A glutamate on a β-strand of the target, the ferrous iron transporter FeoA-like domain-containing protein, offers a binder both a charged side chain and a stretch of backbone to hydrogen-bond with. Around it lie hydrophobic residues from neighboring strands and helices. The binder here is a nanobody. All structures and binding effects described are computed, and none comes from a measurement.

Target sequence: MTLDLAVRGQKIEVVKIPDANIRAQAIRLGIYEGAQLICSEKLPAGPIILQNRMQEIAIGRNLAKKISIKAV

Starting nanobody: ELQLVESGGGLVQAGGSLTVSCAASGFTLGNHLMHWSRQAPGKERELVATINSGGSIYYADTVKGRFTISRDNAKNTLYLQMNSLKPEDTAMYYCARWGELIEGDAYWGQGTQVTVSG

Predicted structure:
Amino acid sequence: MTLDLAVRGQKIEVVKIPDANIRAQAIRLGIYEGAQLICSEKLPAGPIILQNRMQEIAIGRNLAKKISIKAV
Amino acid sequence: ELQLVESGGGLVQAGGSLTVSCAASGFTLGNHLMHWSRQAPGKERELVATINSGGSIYYADTVKGRFTISRDNAKNTLYLQMNSLKPEDTAMYYCARWGELIEGDAYWGQGTQVTVSG
């Protein structure tokens, strides 16, 4: 499934980030293939908020549609 | 150095109004998705309101119709006008931005206490 389909409160694991530039930038925020994160908020017509142990990160819906995840 | 400094909290009677402010330094507040969140003792932190760079606004159902988020880009300041306050609104109120993939880390202010009596 893709990240835009995550629901509030769901714990997810990132499976694939296909764009190499996005993948390299996401590492700095703790978002990488195999990372486990929580969907802490999902704003209506707005970003998905992901929480790791260090910070909360806003991911736009267009990008979220390109990120493969699985439920954990 | 990036800072968010909240002010304007205090004690107010139920039914009253209060505006809290958040001065940003070290970044341009209007270029980011900003939010107010609150935490009452013994409860999880709750999202209150958001405003994005384009001016689009979201309110939590618990405050919709009573609270207004706004910003003044010239003063680099975020506001939360709170009307028709209830004892349930008693909390520490935080100004924050979420981390974004291209432009940087999350930042949180230290909070300002709002106490609604009666």
């Amino acid at each position: 499934m893709t990240l835009d389909l995550a629901v509030r409160g769901q714990k997810i694991e990132v499976v694939k980030i296909p764009d190499a530039n996005i993948r390299a930038q996401a590492i700095r925020l703790g978002i990488y293939e195999g990372a486990q994160l929580i969907c802490s908020e999902k704003l209506p017509a707005g970003p998905i908020i992901l929480q790791n142990r260090m910070q909360e990160i806003a991911i736009g819906r267009n990008l979220a549609k390109k990120i493969s995840i699985k439920a954990v | 150095e990036l800072q968010l400094v909240e002010s304007g909290g205090g004690l107010v009677q139920a039914g009253g109004s209060l505006t809290v402010s958040c001065a940003a330094s070290g970044f341009t507040l209007g270029n980011h998705l900003m939010h107010w969140s609150r935490q009452a003792p013994g409860k999880e932190r709750e999202l209150v309101a958001t405003i994005n760079s384009g001016g689009s606004i979201y309110y939590a159902d618990t405050v919709k119709g009573r609270f207004t988020i706004s910003r003044d880009n010239a003063k680099n300041t975020l506001y939360l006008q709170m009307n028709s306050l209830k004892p349930e609104d008693t909390a520490m109120y935080y100004c924050a931005r979420w981390g974004e993939l291209i432009e940087g880390d999350a930042y949180w202010g230290q909070g300002t206490q709002v106490t609604v009596s009666g």

Numbering runs sequentially along each chain, without an antibody scheme. In the starting model, the binder's CDR3 meets that glutamate, Glu56. Binder Trp98 hydrogen-bonds to it and lies against it and target Leu43 and Ile49, while Gly99 pairs backbone to backbone with target Glu56 and Ala58. Further along CDR3, Leu101 rests on the target's helical Ile22, Ala26, Leu29 and Leu63, and Asp105 and the Ala106 backbone bond to target Gln55. From CDR2, Thr50 and Tyr58 cover target Leu43, with Tyr58 also reaching Pro44, and framework Leu47 meets target Glu41. Each mutant is made from, and compared with, the best design so far, called the working design.

After G99M+G104Y, predicted affinity for the target is lower. Both mutations replace CDR3 glycines: Gly99 makes the backbone bonds, and Gly104 just brushes target Leu29. The mutant cannot be placed reliably on the target. Added bulk may disturb the loop, but the pair does not show which mutation is responsible.

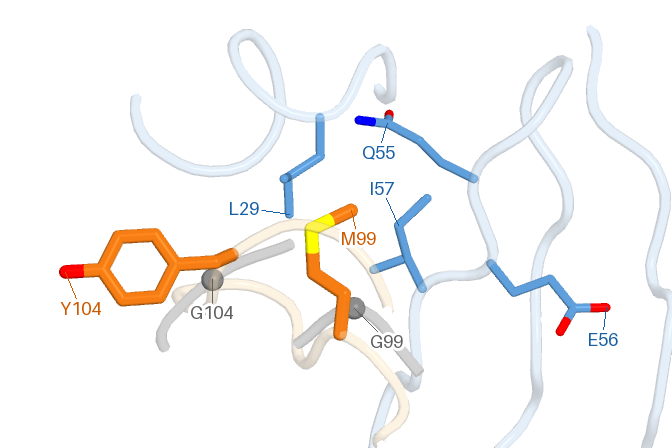
G99M+G104Y, with old side chains in gray, new ones in orange, and target Leu29, Gln55, Glu56 and Ile57 in blue. The close-ups each come from a single predicted structure, whose polar contacts are dashed; some don't hold up in repeat predictions, and the text doesn't count them.

Comparing L33V with the working design, the predicted binding advantage goes to the working design. Leu33, in CDR1, only grazes target Leu43, Pro47 and Ala58, and with valine no dependable bound structure emerges. A shorter, β-branched side chain may fall short of a surface that leucine hardly reaches.

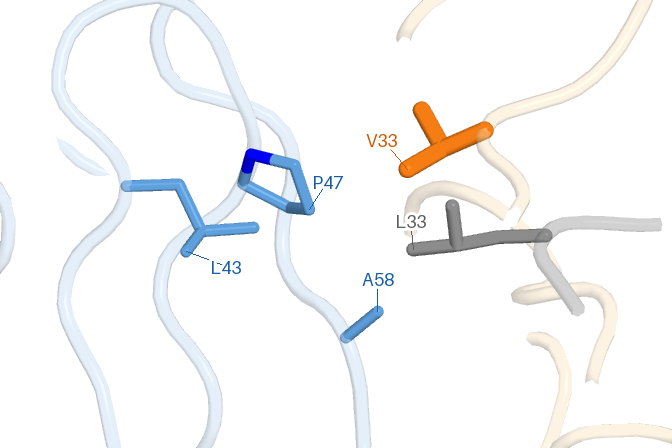
L33V beside target Leu43, Pro47 and Ala58.

With G99H+L101Q, the nanobody is expected to rank below the working design as a binder. Histidine adds a ring where the backbones pair, and glutamine puts a polar amide where leucine covers the target's hydrophobic helical patch. Either could be costly, but the mutant's placement is uncertain and the effects cannot be separated.

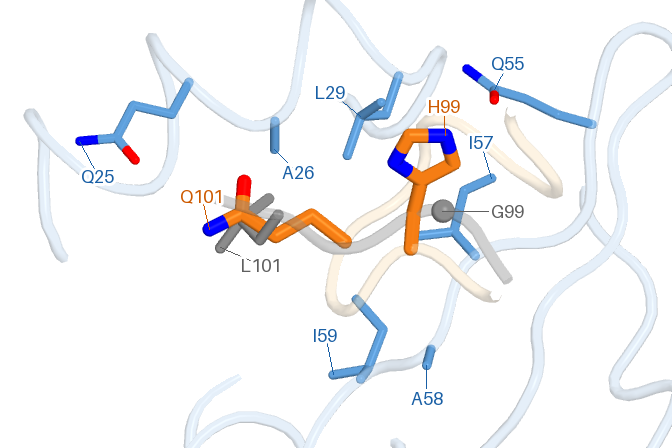
G99H+L101Q laid onto the earlier design's pose, near target Gln25, Ala26, Leu29, Ile57 and Ala58.

For I102G+A106S, the computed effect on binding is strongly favorable. CDR3 position 102 skims target Gln25 both before and after. Ser106 keeps alanine's backbone bond to target Gln55, and adds hydrogen bonds to Gln55 and to the Glu56 backbone. A small hydroxyl finding polar partners is a plausible explanation, although Gly102 might also let the loop settle more easily, so neither can take the credit alone. Both mutations enter the working design.

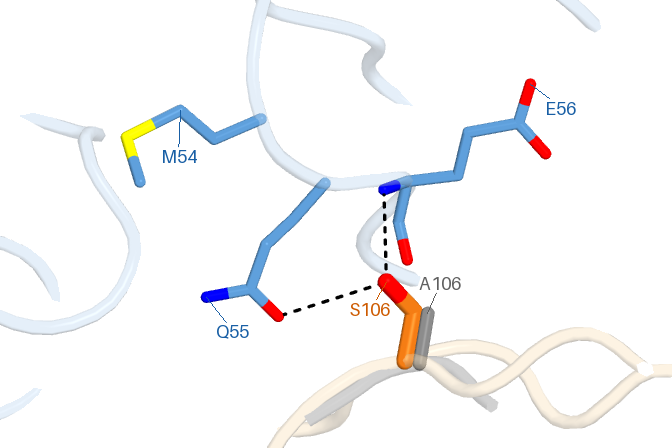
A106S with target Met54, Gln55 and Glu56.

If G99W is introduced, the prediction for binding is severe impairment. Glycine's backbone bonds to target Glu56 and Ala58 give way to a complex with no trustworthy geometry. Such bonds need the chains to approach closely, which probably leaves no room for an indole ring.

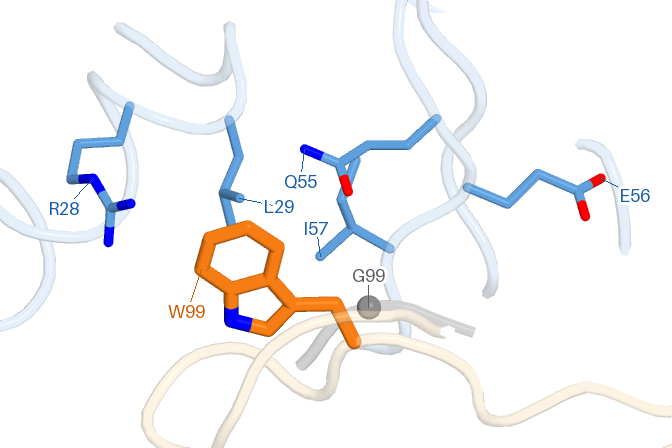
G99W near target Arg28, Leu29, Gln55, Glu56 and Ile57.

After T50Y+S106Y, modelled affinity is much lower. Two small residues become large aromatics: Thr50, which lies against target Leu43, and Ser106, which bonds to target Gln55 and Glu56. The mutant has no well-defined binding mode. Tyrosine retains a hydroxyl but carries it much farther from the backbone, and crowding at either site is plausible.

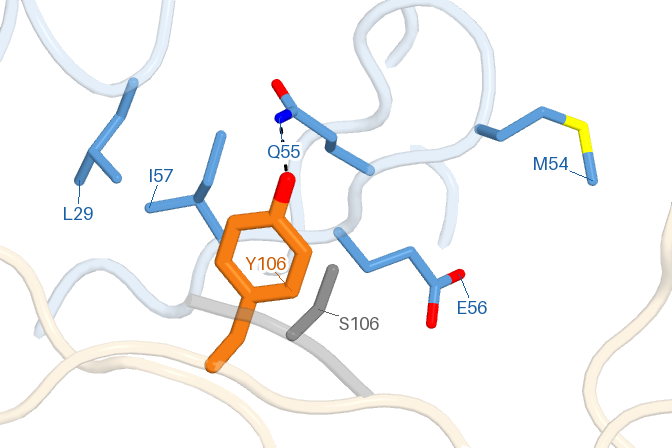
S106Y near target Leu29, Met54, Gln55 and Glu56.

Between D105R and the working design, the predicted binding advantage goes to the mutant. Asp105 both touches and hydrogen-bonds to target Gln55, whereas arginine keeps the contact without the bond. These contacts do not explain the gain. Reversing the charge may suit the neighborhood of acidic target Glu56, though no salt bridge from Arg105 appears. D105R is carried forward.

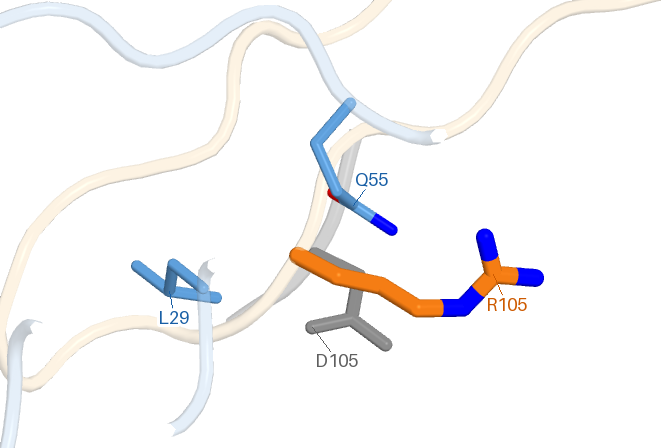
D105R with target Leu29 and Gln55.

With G99Y, the nanobody is predicted to rank far below the working design as a binder. Where glycine pairs with the target strand, tyrosine yields no convincing complex. This agrees with the tryptophan result and with the pairs containing methionine or histidine. Position 99 seems to need glycine's small size, its backbone freedom, or both.

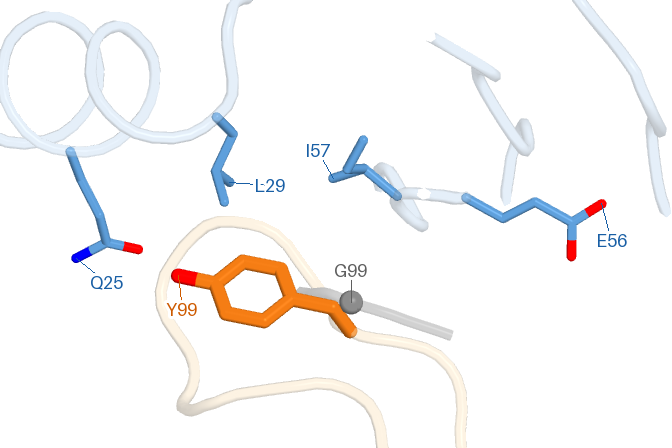
G99Y near target Gln25, Leu29, Glu56 and Ile57.

For G104Y alone, the computed effect on binding is strongly unfavorable. Gly104 has only a glancing contact with target Leu29, and tyrosine finds no consistent partner on the target. So small a contact change hardly explains the loss. Glycine can adopt backbone angles that other residues resist, so it may help shape CDR3.

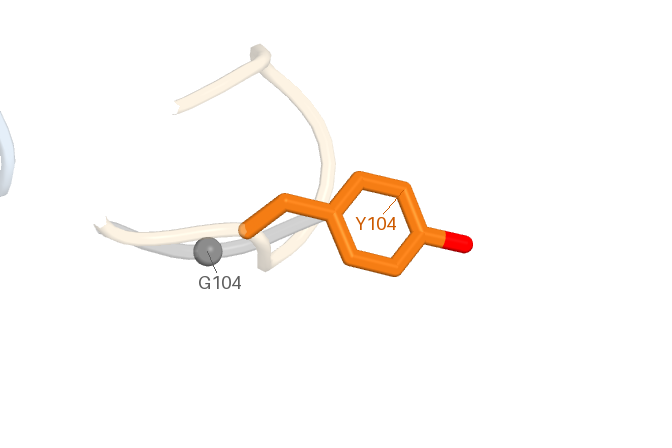
G104Y, with no target residue close enough to be drawn.

If L33Y is introduced, the prediction for binding is improvement. Leucine only brushes target Pro47 and Ala58, while tyrosine sits against Pro47, and binder Trp98 gains contact with Ala58. Aromatic faces pair well with proline rings, and the larger residue may also steady the tryptophan. Tyr33 joins Gly102, Arg105 and Ser106 in the working design.

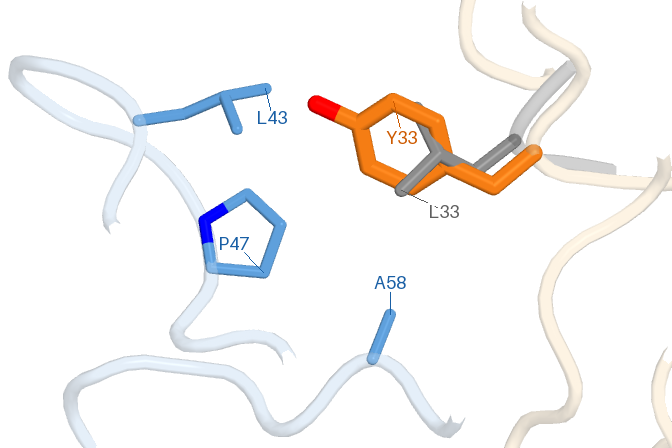
L33Y beside target Leu43, Pro47 and Ala58.

After Y33L+R105P, predicted affinity is lower. Leu33 still rests on target Pro47, but Pro105 only skims target Leu29 and Gln55. Binder Trp98 loses its packing against Ala58 and Ser106 its packing against Glu56, although Leu101 picks up target Ile59. Undoing L33Y probably contributes, and proline may constrain the loop, but its share is unknown.

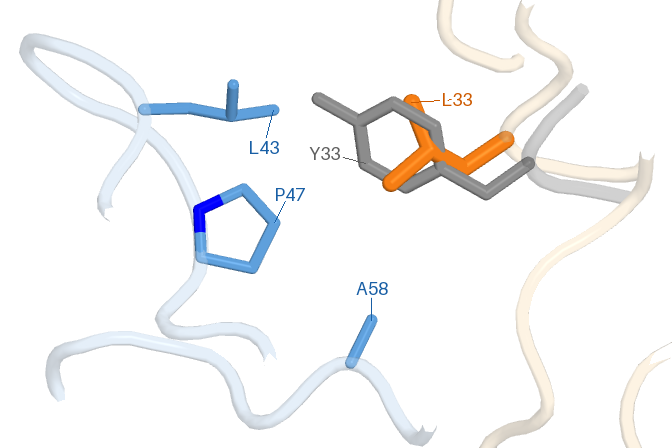
Y33L beside target Leu43, Pro47 and Ala58.

Setting Y33H against the working design, the modelled binding advantage stays with the working design. Histidine lies against target Ala58 instead of Pro47, and binder Trp98 loses its own Ala58 contact. A ring alone appears insufficient: the smaller, more polar imidazole does not reproduce tyrosine's fit.

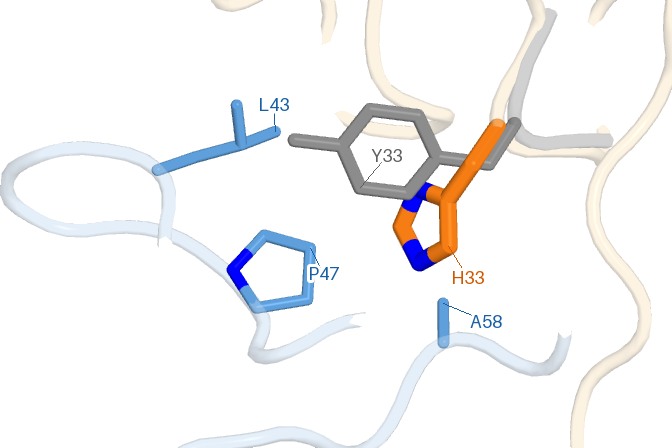
Y33H beside target Leu43, Pro47 and Ala58.

With Y33F+R105Q, the nanobody is expected to rank far below the working design as a binder. Phenylalanine keeps target Pro47 and adds Leu43, which binder Thr50 gives up. Gln105 merely grazes target Leu29 and Gln55, and binder Leu101 trades target Gln25 for Ile59. The missing hydroxyl, the missing positive charge or the shifted packing could each matter, and the contacts do not readily account for so large a drop.

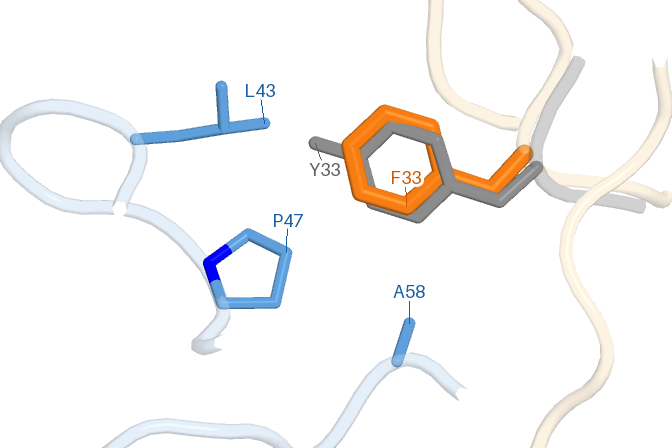
Y33F beside target Leu43, Pro47 and Ala58.

For S56N+W98I, the computed effect on binding is strongly unfavorable. The binder's Ser56, in CDR2, has no lasting target contact, whereas Trp98 spans target Leu43, Ile49, Glu56 and Ala58. The mutant finds no reliable placement. Isoleucine lacks the indole's broad face and hydrogen-bond donor, making W98I the likelier cause, though it is not tested alone.

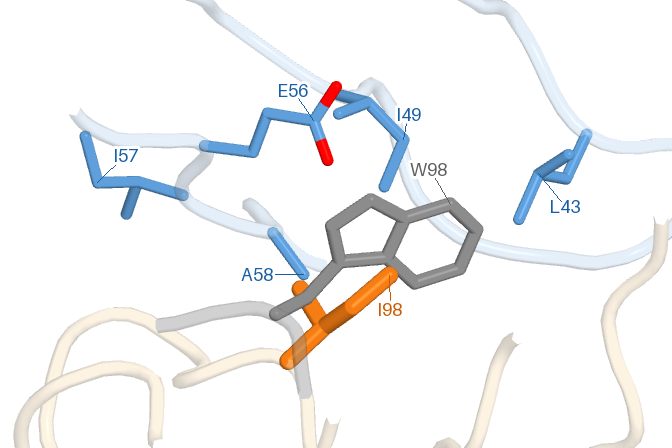
W98I among target Leu43, Ile49, Glu56, Ile57 and Ala58.

If W98I+R105N is introduced, the prediction for binding is severe impairment. The pair removes both the tryptophan and the arginine that leans on target Gln55, and the bound geometry is again uncertain. Two large losses sharing W98I suggest that hydrophobicity alone is inadequate at position 98, although Asn105 may add its own cost.

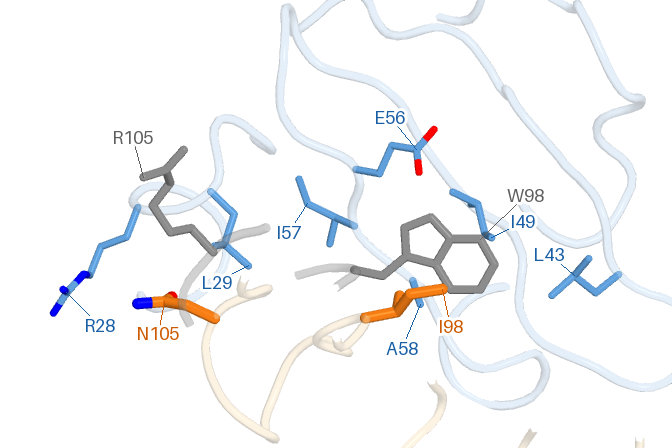
W98I+R105N with target Arg28, Leu29, Leu43, Ile49, Glu56 and Ala58.

After W98F, predicted affinity is lower. Phenylalanine still covers target Ile49, Glu56 and Ala58, but loses Leu43 and the hydrogen bond to Glu56. Binder Thr50 also leaves Leu43, while Leu101 gains target Ile22. A flat ring seems to preserve much of the fit, with tryptophan's extra reach and ring NH probably supplying the rest.

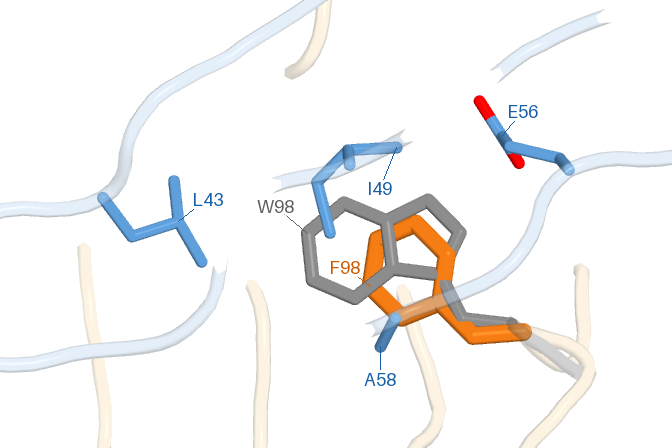
W98F among target Leu43, Ile49, Glu56 and Ala58.

The best design of the series carries L33Y+I102G+D105R+A106S. It is predicted to bind far better than the start, and its interface is modelled with confidence.

Final sequence: ELQLVESGGGLVQAGGSLTVSCAASGFTLGNHYMHWSRQAPGKERELVATINSGGSIYYADTVKGRFTISRDNAKNTLYLQMNSLKPEDTAMYYCARWGELGEGRSYWGQGTQVTVSG

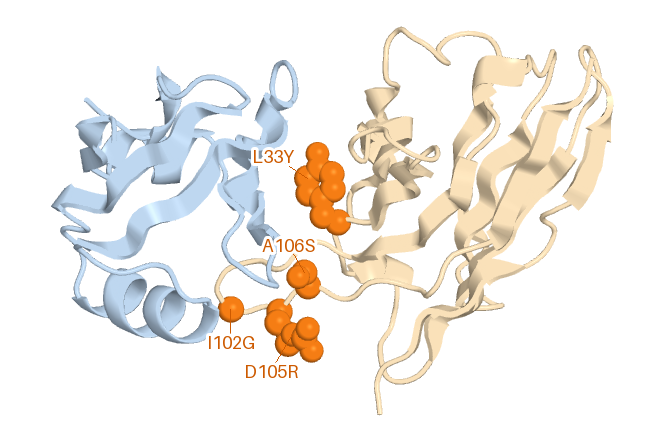
The whole final complex, with the target pale blue, the binder pale orange and the side chains that differ from the start as orange spheres.

For this target, the predictions favor a binder built around the strand carrying Glu56 and Ala58. Binder position 98 does best with tryptophan, which combines broad hydrophobic coverage with a hydrogen bond to Glu56, and position 99 with glycine for close backbone pairing. In the final model, framework Arg45 adds a salt bridge to the same glutamate. Beside target Gln55, arginine is preferred to aspartate at 105, and a small hydrogen-bonding serine is favored at 106, with the caveat that its benefit is seen only together with Gly102.

Around this core, the predictions favor tyrosine at 33 against target Pro47. They retain hydrophobic Leu101 on the target's helical Gln25, Ala26 and Leu63, Thr50 and Tyr58 over target Leu43, and Leu47 against target Glu41. They argue against bulky residues at 99, tyrosine at 104, and smaller substitutes for Trp98 or Tyr33. More tentatively, because the evidence comes only from paired mutations, they also discourage glutamine at 101, tyrosine at 50 or 106, and neutral replacements for Arg105.